# Designing a minibinder against acyl-homoserine-lactone synthase

The target is acyl-homoserine-lactone synthase.

Target sequence: MENITFNFAQLHQYGTAFYEFLALRKRFFVDQLGWDIPHDAEVEMDQYDNPNAYYSLVLIDGKVVAGARAMSTTAQWGSHTYMLRDAVAGKLIGIPSDIIPDAAVTPNLWECTRVVISDDIDTHAGRSEALGLLTDGLVDEAKAKGATDMMALCPPSFARALRKLGYGCQLIGSPYVNSDDNRRYVAMSMPAERRPAPSAAASVSGKPTVGLQQPVHAPKKL

Starting binder sequence: MTFREFLEEELEFFQALLPEKEAEQERKEAAGASDEEMAEIAELVREIRVLIKLYKFALRVLATIE

This is the structural model for those sequences.
């Protein structure tokens, strides 16, 4: 398994990886969960896929099998901020306005969204490793930008999975039932710290290019 | 530069690049390029087509939320 991280402006530098992540998101959030979000036959995107976004993806043999999105809580694009702040402001349908006690705006805090692991990873150990790789990738991006904490809206079982990997997750709000998928969700936070390394954490876990470095187009125009 | 302008510039760049790379692919094939060289250019052409689809979709999404 390999991890790559990039921001929205850099997506073209990683071949088709971002498109594959959007396709994985569509299959899970739209096809399986029934979320009412912008999509076509192959992919989904929403208003939080913008220049403020960072992505952490996990690849097996050059194919995306897991990933997540994150942004600083200082993010703003037009009238949009970050997902939980917009929810508290009453701008999102289906997320309670009291989902978190405080919709902070600080470079210390990043929000993570759209965490997905492909069903093609069908072992517990494989899914746990993918989760750890994608999460460490987001932590590294957030820490490089001065973050001390991460926040997410997730199922309670997801927070338990992160905790089993050694992340310091804690719930920071009341759970609710999402009417689109009939699942429970809750806000959580954790320190922006990598999981403890069980052994050889010396792998090249930085920003490995997808194996098509040459197909990355000419440098972005200035 | 606005986000719309960014997406439009990226789309325009790749739309212009695609025929250049397709022509390169045709020239390499006609010149008897190796299987490896042909695979490299074919993958690049495929990636550019995917990026064009992506930026078009992103612009459609942006139009619905602006």

Every structure and outcome here is a computed prediction, untested at the bench.

## Round 1

The binder's Lys53, on its second helix, forms a salt bridge with the target's Glu42. Does asparagine in place of Lys53 favour binding or disfavour it?

It is predicted to disfavour binding strongly, so the starting design remains the incumbent, our best so far. The variant cannot be placed reliably on the target. Asparagine is short and neutral, so losing the charge pair is a likely cause.

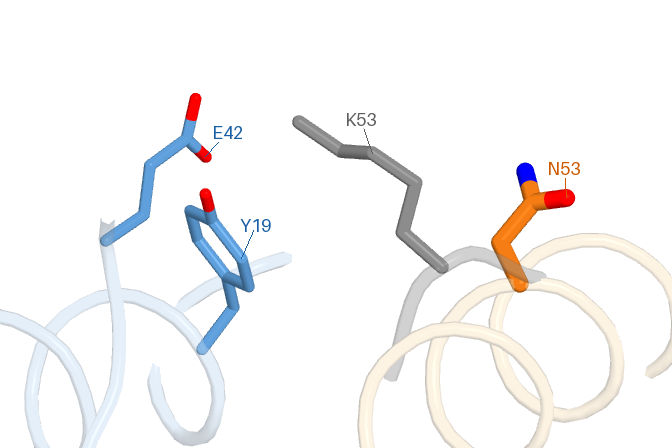
Asparagine (new, orange) in place of the binder's Lys53 (old, gray), with the target's Tyr19 and Glu42 in blue. Only one of the repeated predictions is pictured each time, with dashes for its possible hydrogen bonds; a bond that most other predictions lack is treated as absent in the text.

## Round 2

The binder's Phe57, on the second helix, rests against a target loop at His39, Asp40, Val43, Glu44 and Met45. Would tyrosine in place of Phe57 improve our hit?

No, the prediction is a large setback, and phenylalanine stays. Tyrosine hydrogen-bonds to the backbone of the target's Met45 but leaves Glu44, while the binder's Phe6, Leu7 and Phe14 lose contacts along the first helix. Accommodating the hydroxyl may shift the binder enough to cost packing elsewhere.

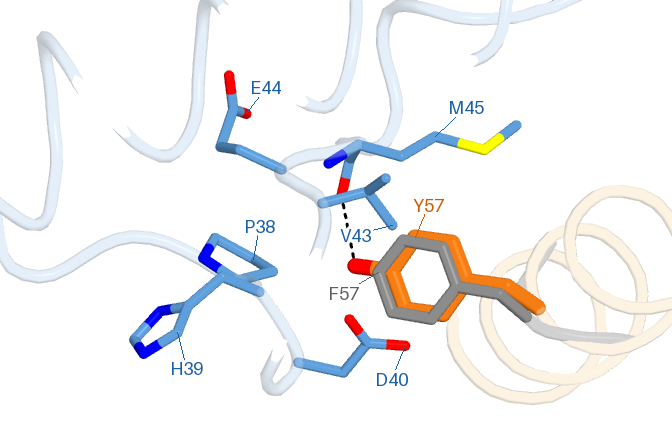
Tyrosine in place of the binder's Phe57, beside the target's His39, Asp40, Val43, Glu44 and Met45.

## Round 3

Near the end of the second helix, the binder's Ile65 touches the target's Gln47 and Trp77. How does phenylalanine in place of Ile65 look for binding?

Promising: predicted binding improves, and this variant becomes the incumbent. Phenylalanine gives up the target's Trp77 but meets Pro38, Asp46, Gln47 and His80, and its backbone hydrogen-bonds to His80. The binder's Val61 also gains the target's Asp46. The larger, flat ring probably spans these loops better than isoleucine can.

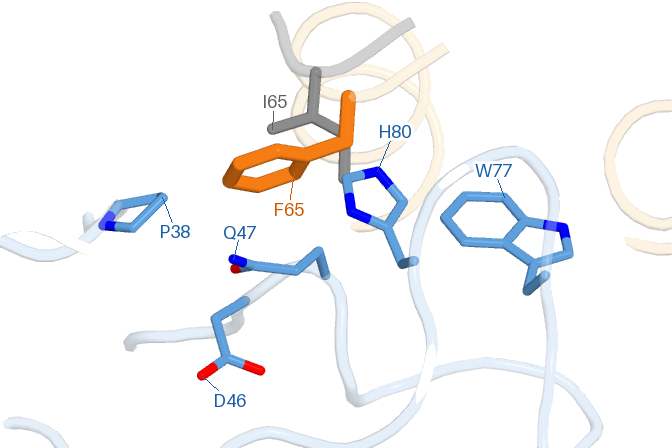
Phenylalanine in place of the binder's Ile65, among the target's Pro38, Asp46, Gln47, Trp77 and His80.

## Round 4

The binder's Glu47, on the second helix, lies against the target's Thr16. With aspartate in place of Glu47, how does binding compare with the incumbent's?

The variant is expected to bind about as well, and the incumbent stays. Aspartate keeps the charge and still reaches the target's Thr16, suggesting that length matters little here. A contact between the binder's Leu44 and the target's Leu222 disappears at no evident cost.

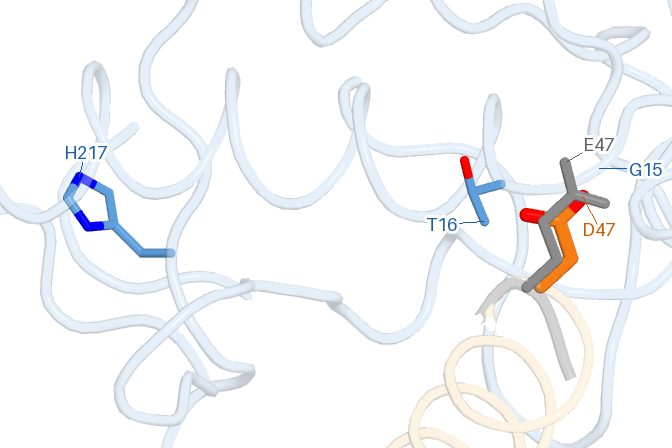
Aspartate in place of the binder's Glu47, with the target's Gly15, Thr16 and His217.

## Round 5

The binder's Glu40 sits on the second helix without any lasting contact with the target. Does glutamine in place of Glu40 favour binding or disfavour it?

Neither, the prediction suggests, so the substitution is not kept. Glutamine likewise finds no steady partner, and the binder's Leu44 again leaves the target's Leu222. A charge away from the interface probably has little to contribute.

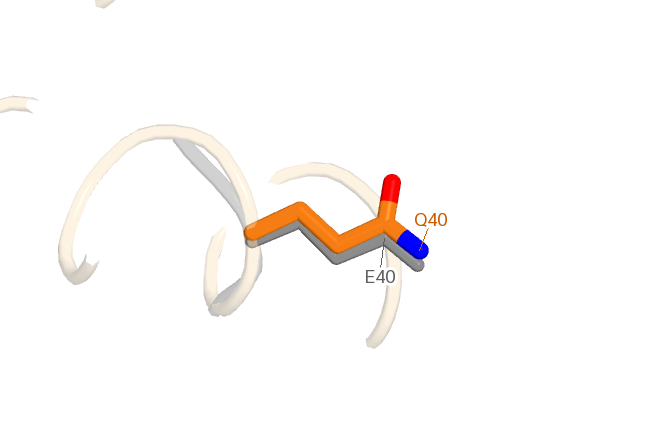
Glutamine in place of the binder's Glu40, with no target residue near enough to draw.

## Round 6

With Phe65 now in the binder, its Phe57 still contacts the target's His39, Asp40, Val43, Glu44 and Met45. Would tyrosine in place of Phe57 improve on this incumbent?

No, it is a predicted setback, and the incumbent holds. Tyrosine again trades contact with the target's Glu44 for a hydrogen bond to the Met45 backbone, and the binder's Tyr55 gains one to the target's His12. Such bonds may not repay the cost of taking polar groups out of water.

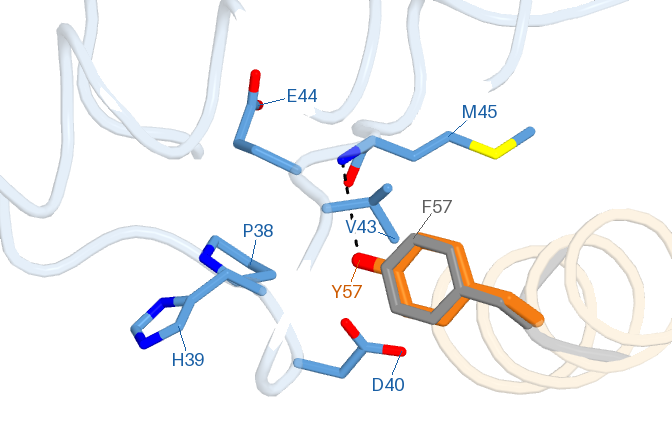
Tyrosine in place of the binder's Phe57, with target loop residues including Glu44 and Met45.

## Round 7

In the incumbent, Lys53 lies against the target's Tyr19 as well as pairing with Glu42. How does phenylalanine in place of Lys53 look for binding?

Poor; modelled binding deteriorates sharply, and lysine stays. The ring touches the target's Tyr19 and Val43, but the salt bridge is gone. So are the hydrogen bond from the binder's Glu10 to the target's His12 and the contacts of the binder's Leu44 and Glu47. Nonpolar packing apparently cannot stand in for the charge.

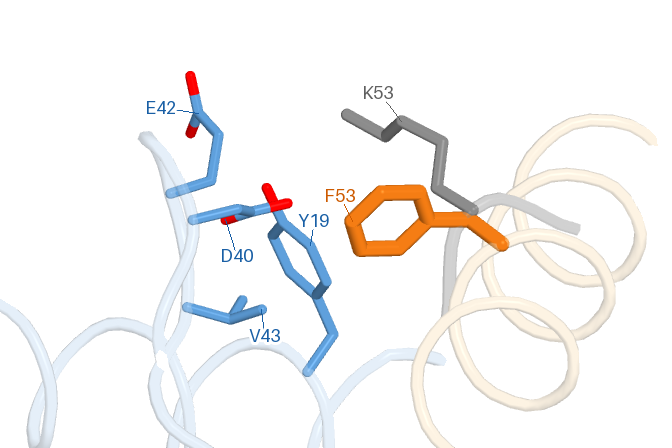
Phenylalanine in place of the binder's Lys53, near the target's Tyr19, Asp40, Glu42 and Val43.

## Round 8

The binder's Lys53 reaches the target's Tyr19 and Glu42 with a long, flexible side chain. How does a variant with valine in place of Lys53 bind, compared with the incumbent?

It is predicted to bind far more weakly and is set aside. No dependable bound arrangement emerges. Polar, aromatic and small branched replacements have all fared badly here, which points to what they all lack: a positive charge for the target's Glu42.

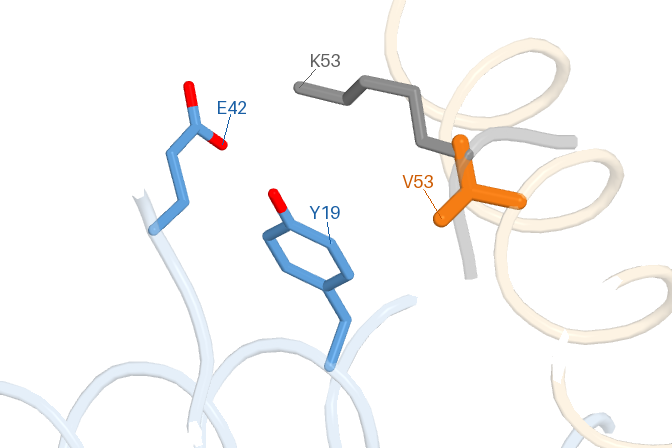
Valine in place of the binder's Lys53, with the target's Tyr19 and Glu42.

## Round 9

On the binder's second helix, Glu47 touches the target's Thr16, Val50 the target's Thr16 and Tyr19, and Phe57 the target loop around Val43. Do glutamine in place of Glu47, threonine in place of Val50 and tyrosine in place of Phe57 together favour binding or disfavour it?

Neither, it seems from the prediction, and none is carried forward. The binder's Gln47 and Thr50 keep their predecessors' partners. Its Tyr57 hydrogen-bonds to the target's Met45 backbone but loses His39 and Glu44. Since tyrosine alone is unfavourable, the other substitutions may compensate, though the contacts do not show how.

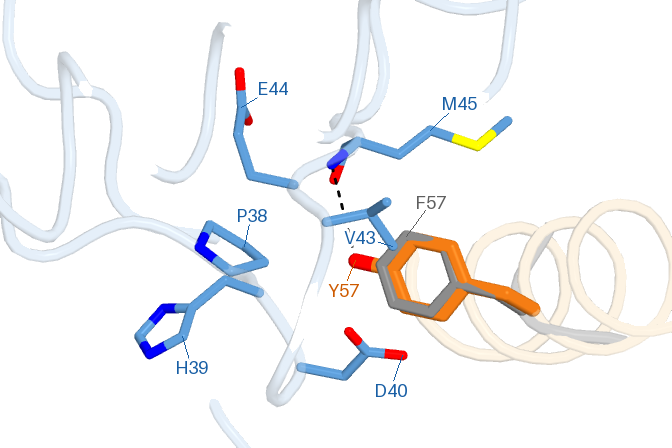
Tyrosine in place of the binder's Phe57, alongside the target's His39, Asp40, Val43, Glu44 and Met45.

## Round 10

On the first helix, the binder's Phe6 touches the target's Ala9. Would swapping the incumbent for a variant with leucine in place of Phe6 improve our hit?

No, it is computed to be a lateral change, so phenylalanine remains. Leucine makes no persistent contact, and the binder's Leu44 and Tyr55 part from the target's Leu222 and Leu11, respectively. These contacts probably bear little of the load.

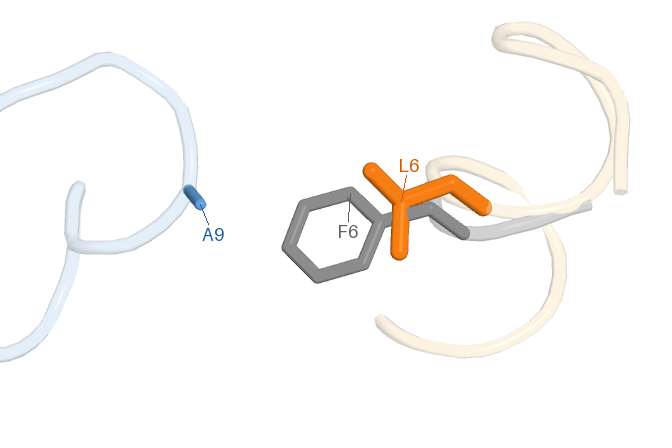
Leucine in place of the binder's Phe6, near the target's Ala9.

## Round 11

On the binder's first helix, Phe3 nestles among the target's Phe8, Asn50, Pro51 and Trp77, while Leu7 grazes the target's Phe8. The binder's Phe65 meets the target's Pro38, Asp46, Gln47 and His80. How do valine in place of Phe3, valine in place of Leu7 and asparagine in place of Phe65 look for binding?

Poor; predicted binding declines, and the incumbent stands. The binder sits differently, with Val3 retaining only the target's Pro51 and Trp77. Its Val7 merely brushes the surface, and its Asn65 has no stable partner. Losing the aromatic rings is a plausible cause, but no single substitution can be blamed.

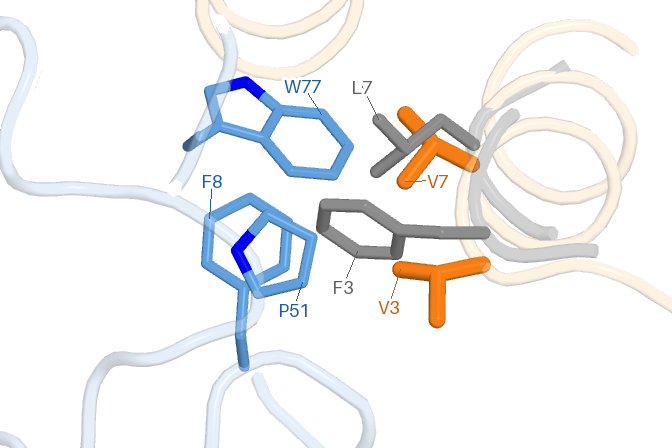
Valines in place of the binder's Phe3 and Leu7, with the old binder laid onto the new pose beside the target's Phe8, Pro51 and Trp77.

## Round 12

Along the binder's second helix, Val50 contacts the target's Thr16 and Tyr19, Leu54 the target's Leu11, Phe18 and Tyr19, and Phe65 the target loops bearing Pro38 and His80. With isoleucine in place of Val50, methionine in place of Leu54 and leucine in place of Phe65, how does binding compare with the incumbent's?

It is expected to be much weaker, and all three are dropped. There is no trustworthy complex from which to read contacts. Every new side chain is still hydrophobic, so shape probably matters at one or more of these positions.

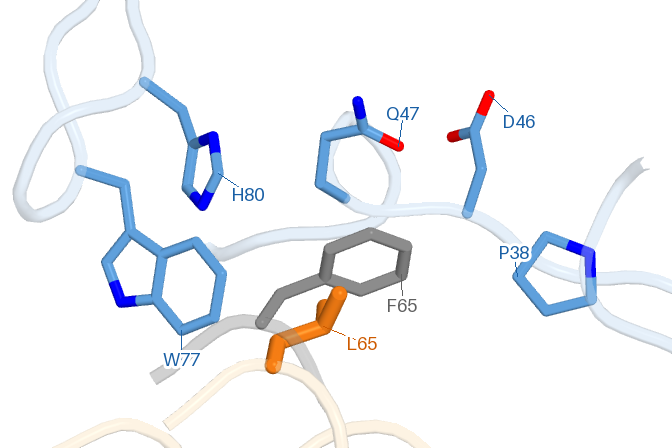
Leucine in place of the binder's Phe65, with the variant laid onto the earlier design's pose beside the target's Pro38, Asp46, Gln47, Trp77 and His80.

## Round 13

The binder's Phe3 sits against the target's Phe8, Asn50, Pro51 and Trp77. On its second helix, Leu44 touches the target's Leu222, and Leu54 the target's Leu11, Phe18 and Tyr19. Do valine in place of Phe3, histidine in place of Leu44 and asparagine in place of Leu54 favour binding or disfavour it?

They heavily disfavour predicted binding, leaving the incumbent unchanged. Where this variant would sit is uncertain. A polar asparagine facing a hydrophobic patch could be costly, as could removing the binder's Phe3 ring, but the effects cannot be separated.

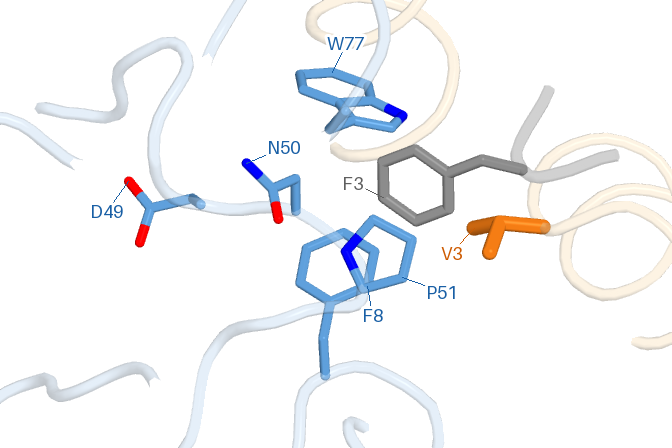
Valine in place of the binder's Phe3, among the target's Phe8, Asp49, Asn50, Pro51 and Trp77.

## Round 14

The binder's Leu62, late in the second helix, leans on the target's Trp77. Would valine in place of Leu62 improve our hit?

Yes, an improvement is predicted, and this variant becomes the incumbent. Valine still touches the target's Trp77, which the binder's Phe65 now reaches too. The binder's Phe3 gains the target's Asp49, while its Leu44 leaves the target's Leu222. A smaller side chain may give the nearby rings room to settle closer.

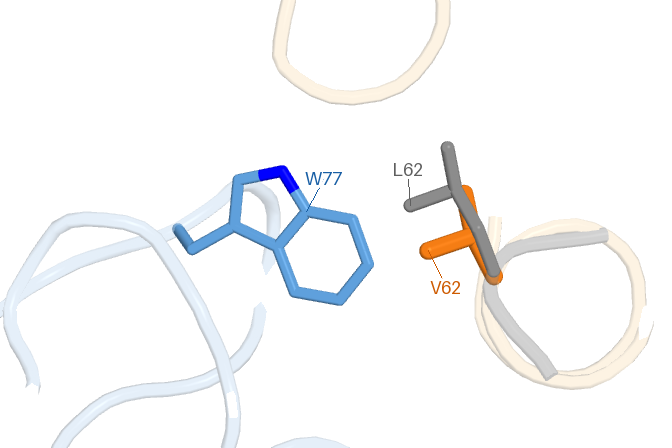
Valine in place of the binder's Leu62, beside the target's Trp77.

## Round 15

The binder's Ala58, on the second helix, sits against the target's Met45. How does lysine in place of Ala58 look for binding?

Poor; computed binding falls steeply, and alanine is retained. The variant finds no convincing position on the target. A space suited to a methyl group probably cannot take a long, charged side chain.

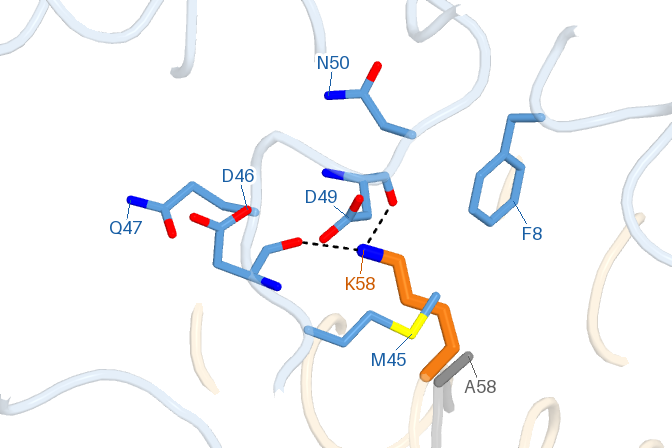
Lysine in place of the binder's Ala58, with the target's Phe8, Met45, Asp46, Gln47, Asp49 and Asn50.

## Round 16

On the binder's second helix, Arg46 only skims the target's Thr16, Val50 contacts the target's Thr16 and Tyr19, and Thr64 has no regular partner. With tyrosine in place of Arg46, threonine in place of Val50 and isoleucine in place of Thr64, how does binding compare with the incumbent's?

The variant is predicted to bind more tightly, and all three are kept. Tyrosine rests on the target's Thr16, threonine preserves valine's contacts, and isoleucine reaches the target's Pro38. Added packing at both ends of this stretch may explain the gain, although no substitution is tested alone.

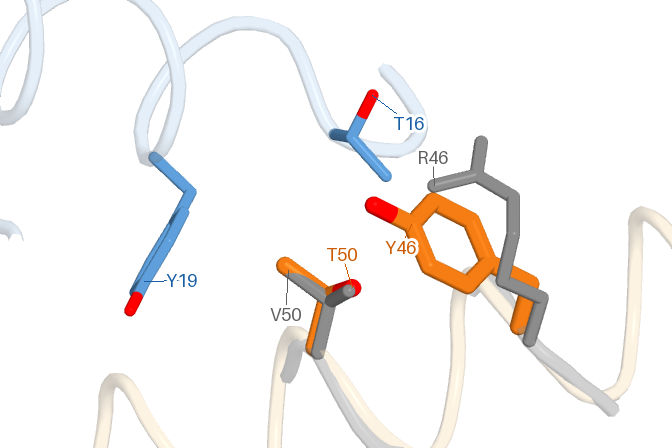
Threonine in place of the binder's Val50 and tyrosine in place of its Arg46, with the target's Thr16 and Tyr19.

## What this target wants

The best design overall comes from round 16 and is predicted to bind far better than the start, from which it differs by Tyr46, Thr50, Val62, Ile64 and Phe65.

Final binder sequence: MTFREFLEEELEFFQALLPEKEAEQERKEAAGASDEEMAEIAELVYEIRTLIKLYKFALRVVAIFE

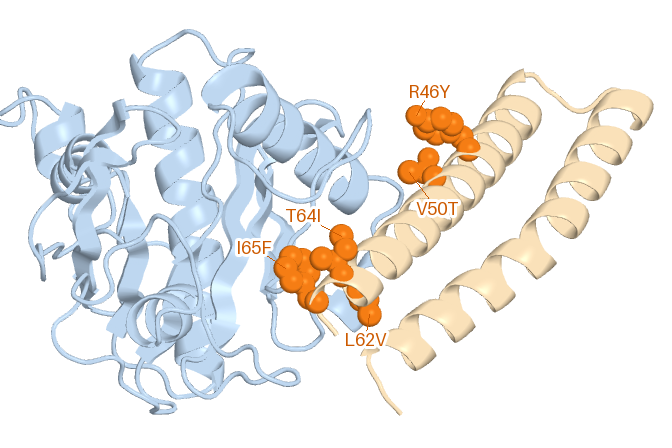
The final complex, with the target pale blue, the binder pale orange and the side chains that differ from the start as orange spheres.

The predictions favour an interface carried mainly by the binder's second helix. At its centre, they favour a positive Lys53 for the target's Glu42, an aromatic Phe57 against the target loop around Val43, and a small Ala58 beside the target's Met45. Near its end, they favour a broad Phe65 ring reaching the target's Pro38 and His80, with a compact Val62 at the target's Trp77.

The evidence is less direct for the binder's hydrophobic Phe3 and Leu54, and for the added packing of its Tyr46 and Ile64, because these positions change only in combinations. The binder's Phe6, Glu40 and Glu47 tolerate the conservative replacements tried, without predicted gain.

The predictions argue against removing the charge at binder position 53, crowding position 58, or adding a hydroxyl at position 57 on its own. They favour preserving that centre and refining the nonpolar fit around it.